# Fitting a nanobody to the aromatic face of a cold-shock domain

A tryptophan, the only one in its chain, marks the binding site on this target, a cold-shock domain (CSD)-containing protein from Rhodospirillales. It lies on a surface of beta strands with a tyrosine, two phenylalanines and a histidine, bordered by loops carrying lysine, arginine and aspartate. The binder was a nanobody of 119 residues. All structures and binding outcomes described here were predicted by computation, with no affinity measurements behind them.

Target sequence: MSDYQGDGGDVREVRGKIKWFRADKGYGFVTPADGSSDVFLHISALKDAGLQDAPEGSSIHCEVGQGRKGIQVLRIISLDTSTATARPPRRPSMPPRMSDH

Starting nanobody: QVKLQESGGGLVQPGESLTLSCAVSVRISDNYAVGWYRQAPGKQREMVASIVLGYFTDYLDSVKGRFTVSRDNTKNTVKLQMNSLKPEDTAIYYCNAGLMSSRGVEDYWGQGTQVTVSS

Computed backbone of the complex, before any changes:
């Protein structure tokens, strides 16, 4: 099955690392290996690739280009979680319940 | 300082609908991720619906097809249309706005509004 190229802008292949990803918010960022600016990653690109999360430090190979509101990951080619940062979990990222005071 | 005020909660029968509204005290640009979370007694808070960059949406699987999140840029409001309500939808619903950057998210929360679906 041939891939359909997007319209209206250049698509480039990017290799990099997941800078952070908040699954409870549905997005995060990729740091490209070439030192270019961090790239927005929405959970929809993960779901299209059969994934649900992108742990910090994972290696990513993806297509990047112009989306509706700026440069973003358009398609994930591969995600390698073997390079993910292995450390004790931080406190949960969800804030405390608002009514507990 | 960003302030969020929810409204529209209440007591309804199964199968009925409610519309929640969240007024935000500042102009919401596409740099804000906005959405709705809920917490039932004895459970952890969970994401129900979100809008990122003004157009990416995501939904909790159990509400997909029944709930719709939307944003009115001219009124600085975020809405949640809840159709076909079920007793398991009973919870306090919280509006959230998170200011986005590549360094992380600065979250702002409303006080919550109770939704109760009785039998």
């Amino acid at each position: 099955m041939s891939d359909y190229q997007g319209d209206g802008g250049d698509v480039r292949e990017v290799r990099g690392k997941i800078k952070w990803f908040r699954a409870d918010k549905g997005y995060g960022f990729v740091t490209p290996a070439d030192g270019s600016s961090d790239v927005f990653l929405h959970i929809s690109a993960l779901k299209d690739a059969g994934l649900q999360d992108a742990p910090e430090g994972s290696s990513i190979h993806c297509e990047v280009g112009q989306g509706r509101k700026g440069i973003q990951v358009l398609r994930i080619i591969s995600l390698d979680t073997s390079t993910a940062t292995a450390r004790p979990p931080r406190r949960p990222s969800m804030p405390p319940r608002m009514s507990d005071h | 300082q960003v302030k969020l005020q929810e409204s529209g909660g209440g007591l309804v029968q199964p199968g009925e609908s409610l519309t929640l509204s969240c007024a935000v005290s500042v102009r919401i640009s596409d740099n804000y991720a906005v959405g709705w979370y809920r917490q039932a007694p004895g459970k952890q808070r969970e994401m129900v619906a979100s809008i990122v960059l003004g157009y990416f949406t995501d939904y909790l699987d159990s509400v997909k097809g029944r709930f719709t999140v939307s944003r009115d840029n001219t009124k600085n409001t975020v809405k949640l249309q809840m159709n076909s309500l079920k007793p398991e939808d009973t919870a306090i619903y919280y509006c959230n706005a998170g200011l986005m950057s590549s360094r992380g998210v600065e979250d702002y929360w409303g006080q919550g509004t109770q939704v109760t679906v009785s039998s």

Residues are numbered sequentially along each chain, not by an antibody scheme. In the starting model, the nanobody's CDR2 loop lay against the target's Tyr27, Phe40, His42 and Lys69, while CDR3 reached Trp20, Tyr27 and Phe29. Each mutant carried one substitution and was compared with its parent, the best design up to that point.

## CDR2 and CDR1 around the target's Phe40 and Lys69

The first mutant had valine in place of Tyr55 in CDR2, and it was predicted to gain affinity. The tyrosine had rested against the target's Arg68 and Lys69 and formed a hydrogen bond with Gln72. Valine gave up that bond but stayed against both basic residues, whose long stems offer a nonpolar surface.

Nearby, the binder's Phe56 gained contact with target Lys69, while its Asp30 stopped packing against that lysine. Framework Tyr37 also settled against target Asp24. A compact side chain may have let CDR2 sit more comfortably, outweighing the lost hydrogen bond. This mutant became the parent.

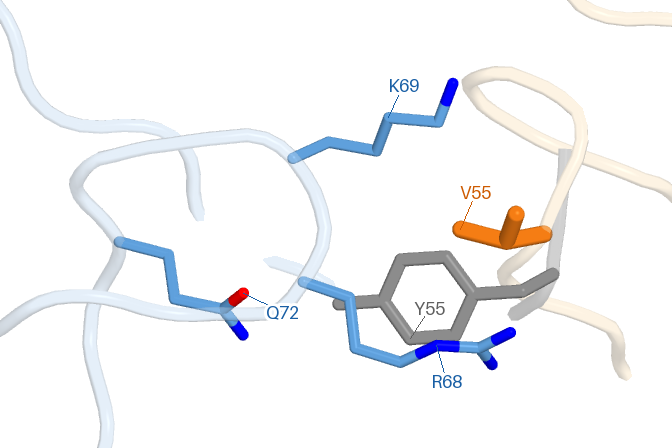
Valine in place of binder Tyr55 beside target Arg68, Lys69 and Gln72, with the old side chain in gray, the new one in orange and the target's residues in blue. In every panel, a dashed line is a polar contact in that particular model; only those that persist from model to model count as bonds in the text.

With asparagine in place of Phe56, also in CDR2, the mutant's predicted binding was inferior to the parent's. The phenyl ring had spanned the target's Phe40, His42, Lys69 and Gln72, whereas asparagine reached only His42. A small polar amide probably could not replace a broad ring on this partly aromatic surface. Among other shifts, the binder's Asp107 lost its salt bridge to target Arg22. Phe56 was kept.

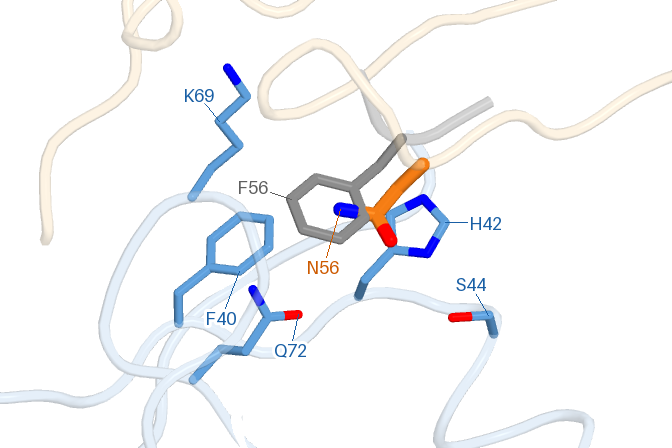
Asparagine in place of binder Phe56, with target Phe40, His42, Ser44, Lys69 and Gln72.

Once alanine was put in place of Leu53 in CDR2, the modelled interaction was undermined. Leucine had touched both Phe40 and Lys69 of the target, and alanine retained only the lysine. Trimming the side chain to a methyl group likely left part of the Phe40 ring uncovered.

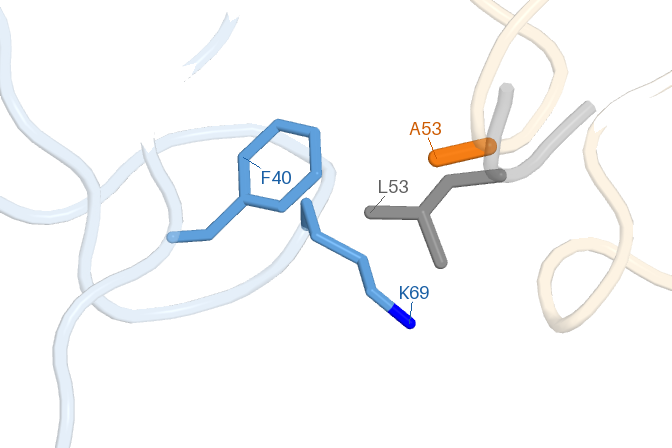
Alanine in place of binder Leu53, with target Phe40 and Lys69.

Tyrosine in place of Asp30, in CDR1, was judged a loss in predicted affinity. The aspartate had formed a salt bridge with the target's Lys69, but tyrosine only grazed that residue. The ring apparently found too little surface to make up for the missing charge pair.

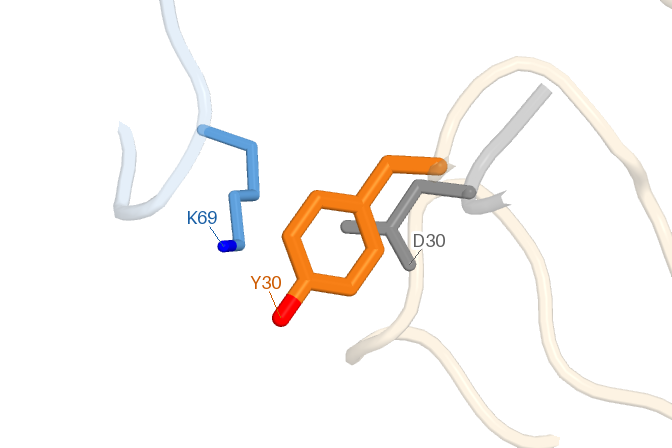
Tyrosine in place of binder Asp30, with target Lys69.

The mutant with lysine in place of Phe56 was computed to lose affinity. Lysine still lay against the target's Phe40 and His42, and it made a hydrogen bond to Gln72, but the ring's packing against Lys69 and Gln72 was gone. A flexible chain is a poor copy of a flat ring, and its positive charge may have been unwelcome near Lys69. Together with the asparagine result, this suggested that position 56 benefited from a broad nonpolar side chain.

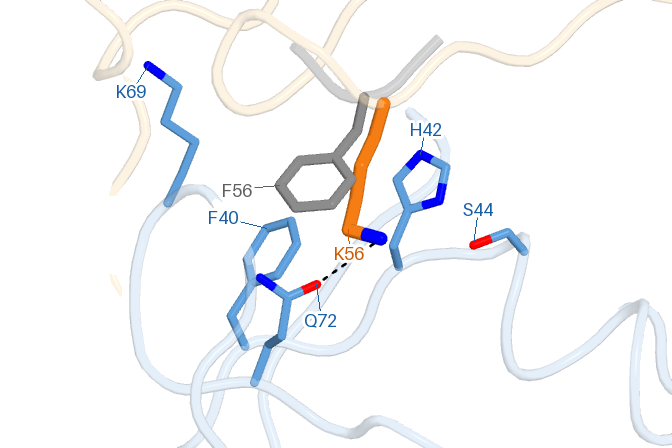
Lysine in place of binder Phe56, with target Phe40, His42, Ser44, Lys69 and Gln72.

Isoleucine in place of Val52, in CDR2, gave predicted binding that fell short of the parent's. Valine had sat against the target's Tyr27, Phe40 and His42. Isoleucine kept these partners and added Gly26, while the binder's Tyr37 lost its packing against target Asp24. The contacts did not clearly explain the decline, although they showed that touching more of the target need not help.

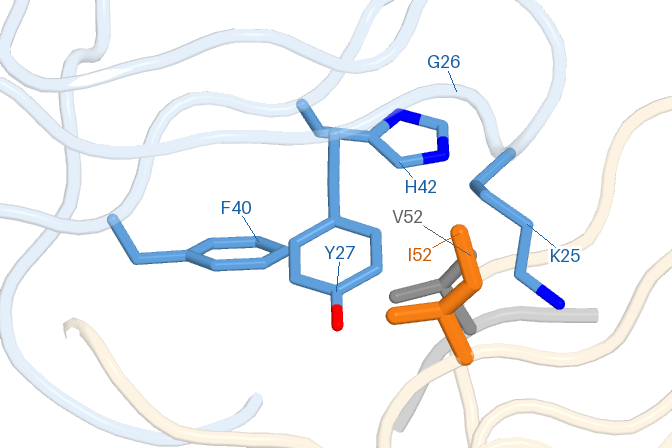
Isoleucine in place of binder Val52, with target Lys25, Gly26, Tyr27, Phe40 and His42.

## CDR3 on the aromatic strands

When isoleucine was introduced in place of Met100 in CDR3, the predicted interaction was strengthened. In the parent, methionine had packed only against the target's Tyr27. Isoleucine reached Tyr27, Phe29 and Phe40. Being branched and less flexible, it may have presented a better-defined nonpolar shape to this cluster of rings.

The surroundings adjusted too. The binder's Ser102 gained a hydrogen bond to target Asp38, and its Tyr37 packed against Lys25. In exchange, binder Phe56 lost contact with Lys69, Val105 lost Tyr27, and Asp107 lost its salt bridge to Arg22. The mutant, carrying Val55 and Ile100, became the new parent.

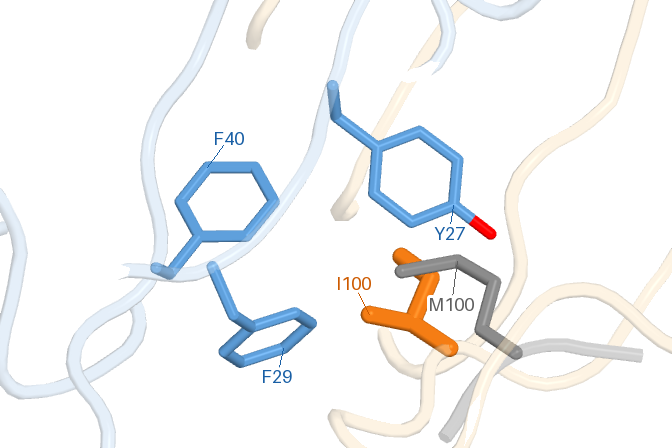
Isoleucine in place of binder Met100, with target Tyr27, Phe29 and Phe40.

For phenylalanine in place of Ser102, further along CDR3, the computed verdict was a loss. Serine had used its backbone to hydrogen-bond with the target's Lys19 and Trp20, had packed against Phe29 and Asp38, and had also hydrogen-bonded to Asp38. Phenylalanine retained only the Trp20 bond and the Phe29 contact. Despite its aromatic neighbours, this position seemed to suit a small polar residue that let the loop approach closely.

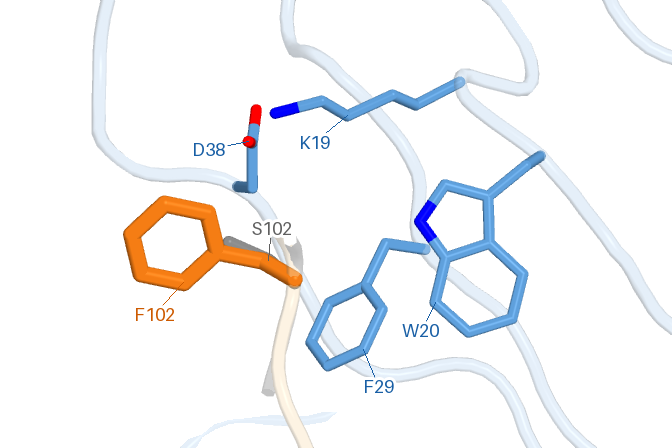
Phenylalanine in place of binder Ser102, with target Lys19, Trp20, Phe29 and Asp38.

## The nonpolar patch of CDR2 and the neighbouring CDR1

The mutant with glutamate in place of Val52 suffered a large drop in predicted affinity. Valine had rested on the target's Tyr27, Phe40 and His42, but with glutamate the complex could not be modelled reliably, so no new contacts could be read. A plausible cause was the cost of stripping water from a carboxylate to bury it among aromatic rings.

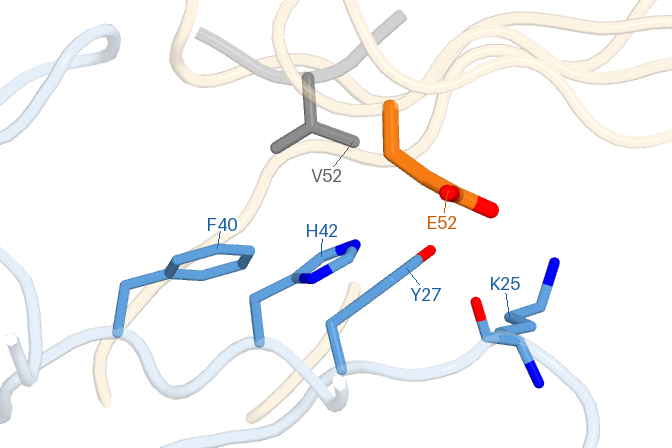
Glutamate in place of binder Val52, with target Lys25, Tyr27, Phe40 and His42.

Isoleucine in place of Val52 was then tested on the parent containing Ile100, and its predicted binding was about the same as that parent's. It again added the target's Gly26 to valine's partners, while the binder's Tyr37 slipped off target Lys25. The extra carbon thus brought no benefit in either background, and whether it did harm appeared to depend on context. Valine was retained.

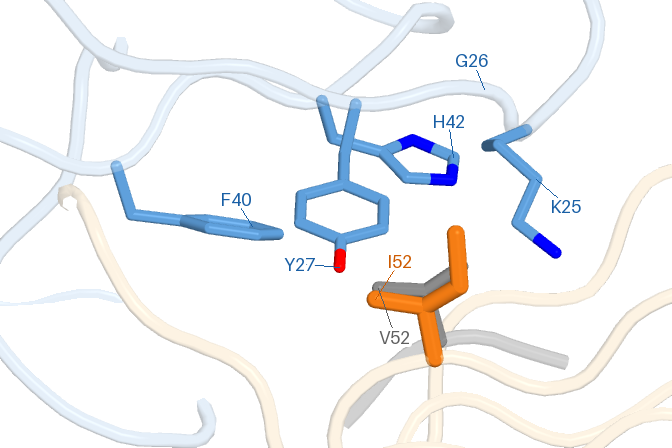
Isoleucine in place of binder Val52 in the Ile100 background, with target Lys25, Gly26, Tyr27, Phe40 and His42.

With isoleucine in place of Leu53, the modelled interaction was severely weakened. Leucine had packed against the target's Phe40 and Lys69, whereas its isomer lost Phe40 and scarcely reached Lys69. The binder's Val55 also came away from target Arg68, and Tyr37 lost its contacts with Asp24 and Lys25, although Val105 regained Tyr27.

Isoleucine branches closer to the backbone than leucine does, which may have disturbed the seating of the loop. Since alanine had also missed Phe40, leucine's reach and shape seemed to matter more than nonpolar character alone.

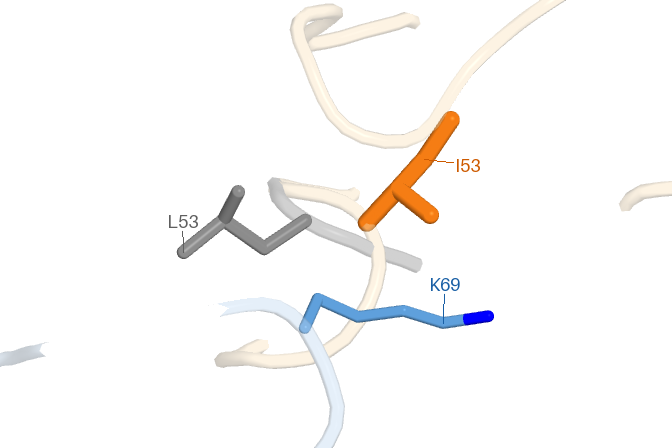
Isoleucine in place of binder Leu53, with target Lys69 and the old binder laid onto the new pose.

Tyrosine in place of Asp30, this time alongside Ile100, again registered as a predicted loss. Aspartate had both packed against the target's Lys69 and formed a salt bridge with it, while tyrosine made only glancing contact. The binder's Leu53 lost Lys69 as well, and Tyr37 lost its hold on target Asp24 and Lys25, though Val105 picked up Tyr27. The same result in two backgrounds supported the value of the charge pair.

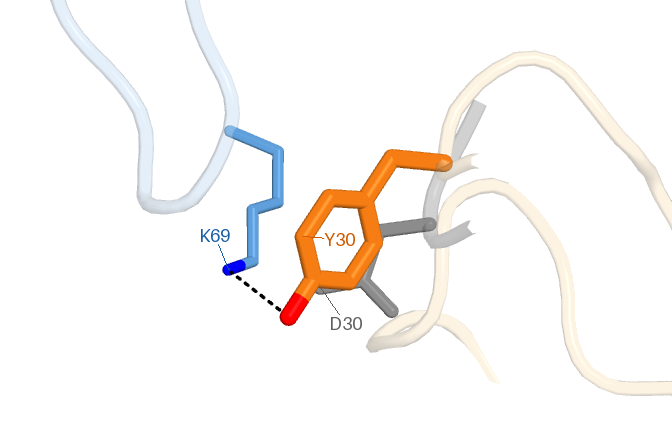
Tyrosine in place of binder Asp30 in the Ile100 background, with target Lys69.

## Around the target's Lys25 and Tyr27

The mutant with glycine in place of Ser101, in CDR3, was predicted to keep roughly the parent's affinity. Serine had only brushed the target's Trp20 and Phe29, and glycine made a backbone hydrogen bond to Tyr27. Any benefit from that bond may have been offset by a more flexible loop. The substitution was not carried forward.

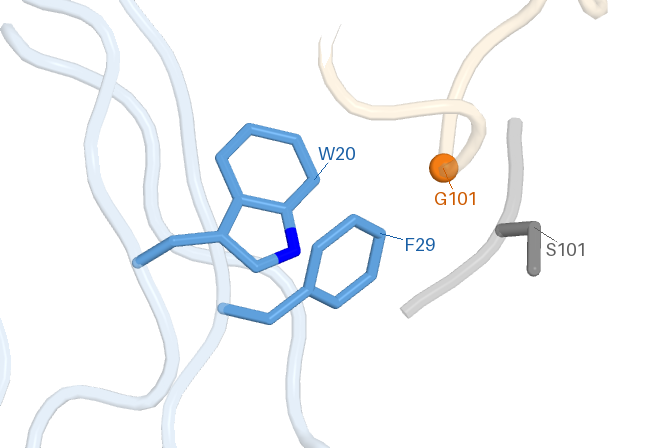
Glycine in place of binder Ser101, with target Trp20 and Phe29.

Glutamine in place of Ser50, in CDR2, gave predicted binding superior to the parent's. Serine had hardly reached the target's Lys25, but the longer glutamine formed a hydrogen bond with that residue's backbone. Its amide appeared to span a gap that the short hydroxyl side chain could not.

The binder's Asp58 also gained a hydrogen bond to target His42, and Val105 packed against Tyr27. Meanwhile Val52 lost Phe40, and Tyr37 lost its bond to the Asp24 backbone and its packing against Lys25. The improvement may therefore have reflected this wider rearrangement as well as the new bond. The mutant became the parent, with Gln50 joining Val55 and Ile100.

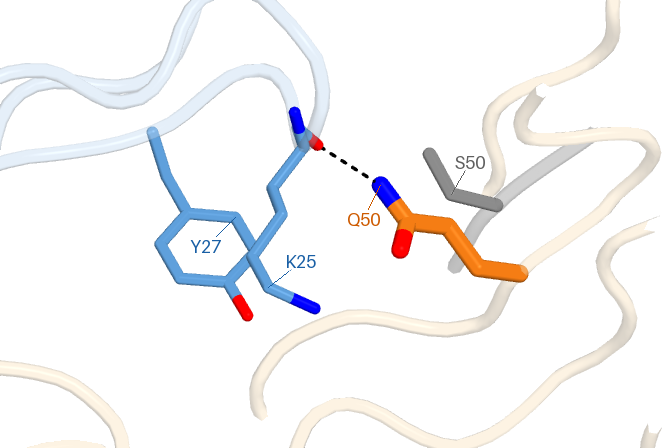
Glutamine in place of binder Ser50, with target Lys25 and Tyr27.

Once phenylalanine stood in place of Asp107 in CDR3, the predicted interaction was badly undermined. Aspartate had formed a salt bridge with the target's Lys25, and the mutant yielded no trustworthy binding arrangement. Exchanging a negative charge for a bulky ring probably suited this basic edge of the site poorly, although the effects of charge and size could not be separated.

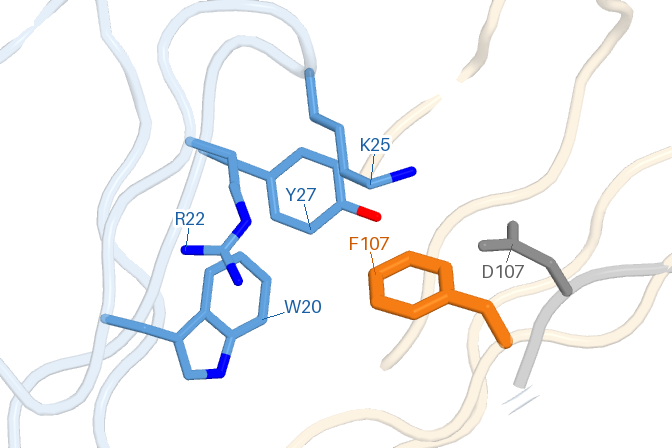
Phenylalanine in place of binder Asp107, with target Trp20, Arg22, Lys25 and Tyr27.

Proline in place of Ile100 was assessed as a large loss in predicted affinity. Isoleucine had lain against the target's Tyr27 and Phe29, while proline made no consistent contact and the nanobody shifted on the target. The binder's Ser102 lost its backbone bonds to target Lys19 and Trp20, and Asp30 lost its salt bridge to Lys69.

New contacts, from binder Tyr32 to target Trp20, Val52 to Phe40 and Asn96 to Lys25, did not compensate. Proline restricts the backbone and lacks an amide hydrogen, so it may have bent CDR3 away from its fit.

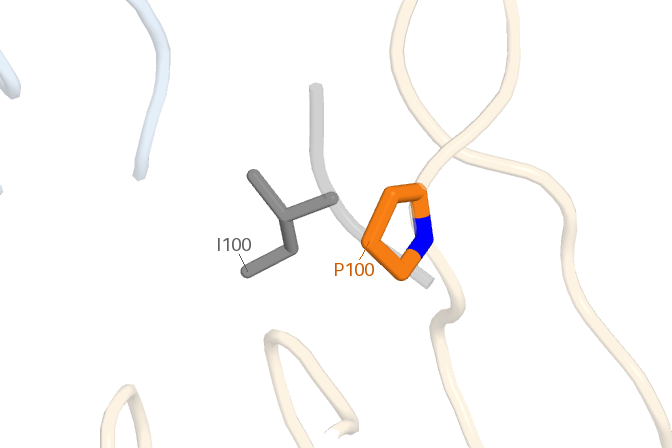
Proline in place of binder Ile100, with the old binder laid onto the new pose and no target residue close enough to be drawn.

## The assembled interface

The best design overall carried glutamine in place of Ser50, valine in place of Tyr55 and isoleucine in place of Met100. It was predicted to bind far better than the starting nanobody, and its interface was modelled with confidence.

Final nanobody: QVKLQESGGGLVQPGESLTLSCAVSVRISDNYAVGWYRQAPGKQREMVAQIVLGVFTDYLDSVKGRFTVSRDNTKNTVKLQMNSLKPEDTAIYYCNAGLISSRGVEDYWGQGTQVTVSS

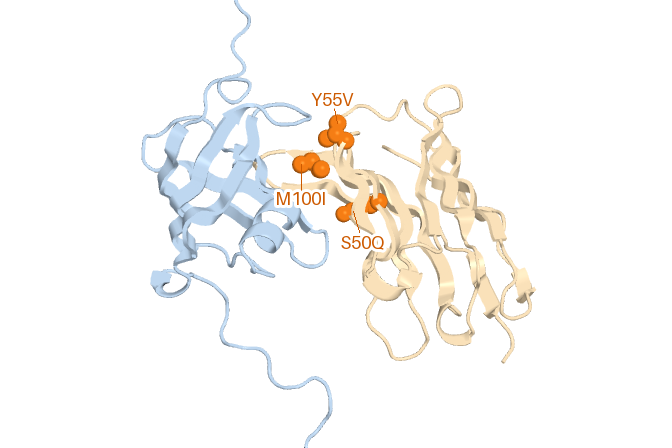
The whole final complex, with the target in pale blue, the binder in pale orange and the side chains that differ from the start as orange spheres.

## What this target wants from a binder

The predictions favored well-fitted nonpolar side chains over the target's aromatic centre. In the final model, the binder's Ile100 covered target Tyr27 and Phe29, Val52 met Tyr27, Leu53 met Phe40, and Phe56 lay on Phe40 and His42. At the rim, a compact Val55 suited the stems of target Arg68 and Lys69.

Around this centre, the predictions favored specific polar partners: acidic residues at binder positions 30 and 107 for target Lys69 and Lys25, and glutamine at 50 to reach the Lys25 backbone. A small serine at 102 was preferred where CDR3 bonded to target Lys19 and Trp20.

The changes predicted to cost most were glutamate at binder position 52, isoleucine at 53, proline at 100 and phenylalanine at 107. Also disfavored were alanine at 53, asparagine or lysine at 56, and aromatic rings at 30 or 102, while isoleucine at 52 and glycine at 101 offered no gain.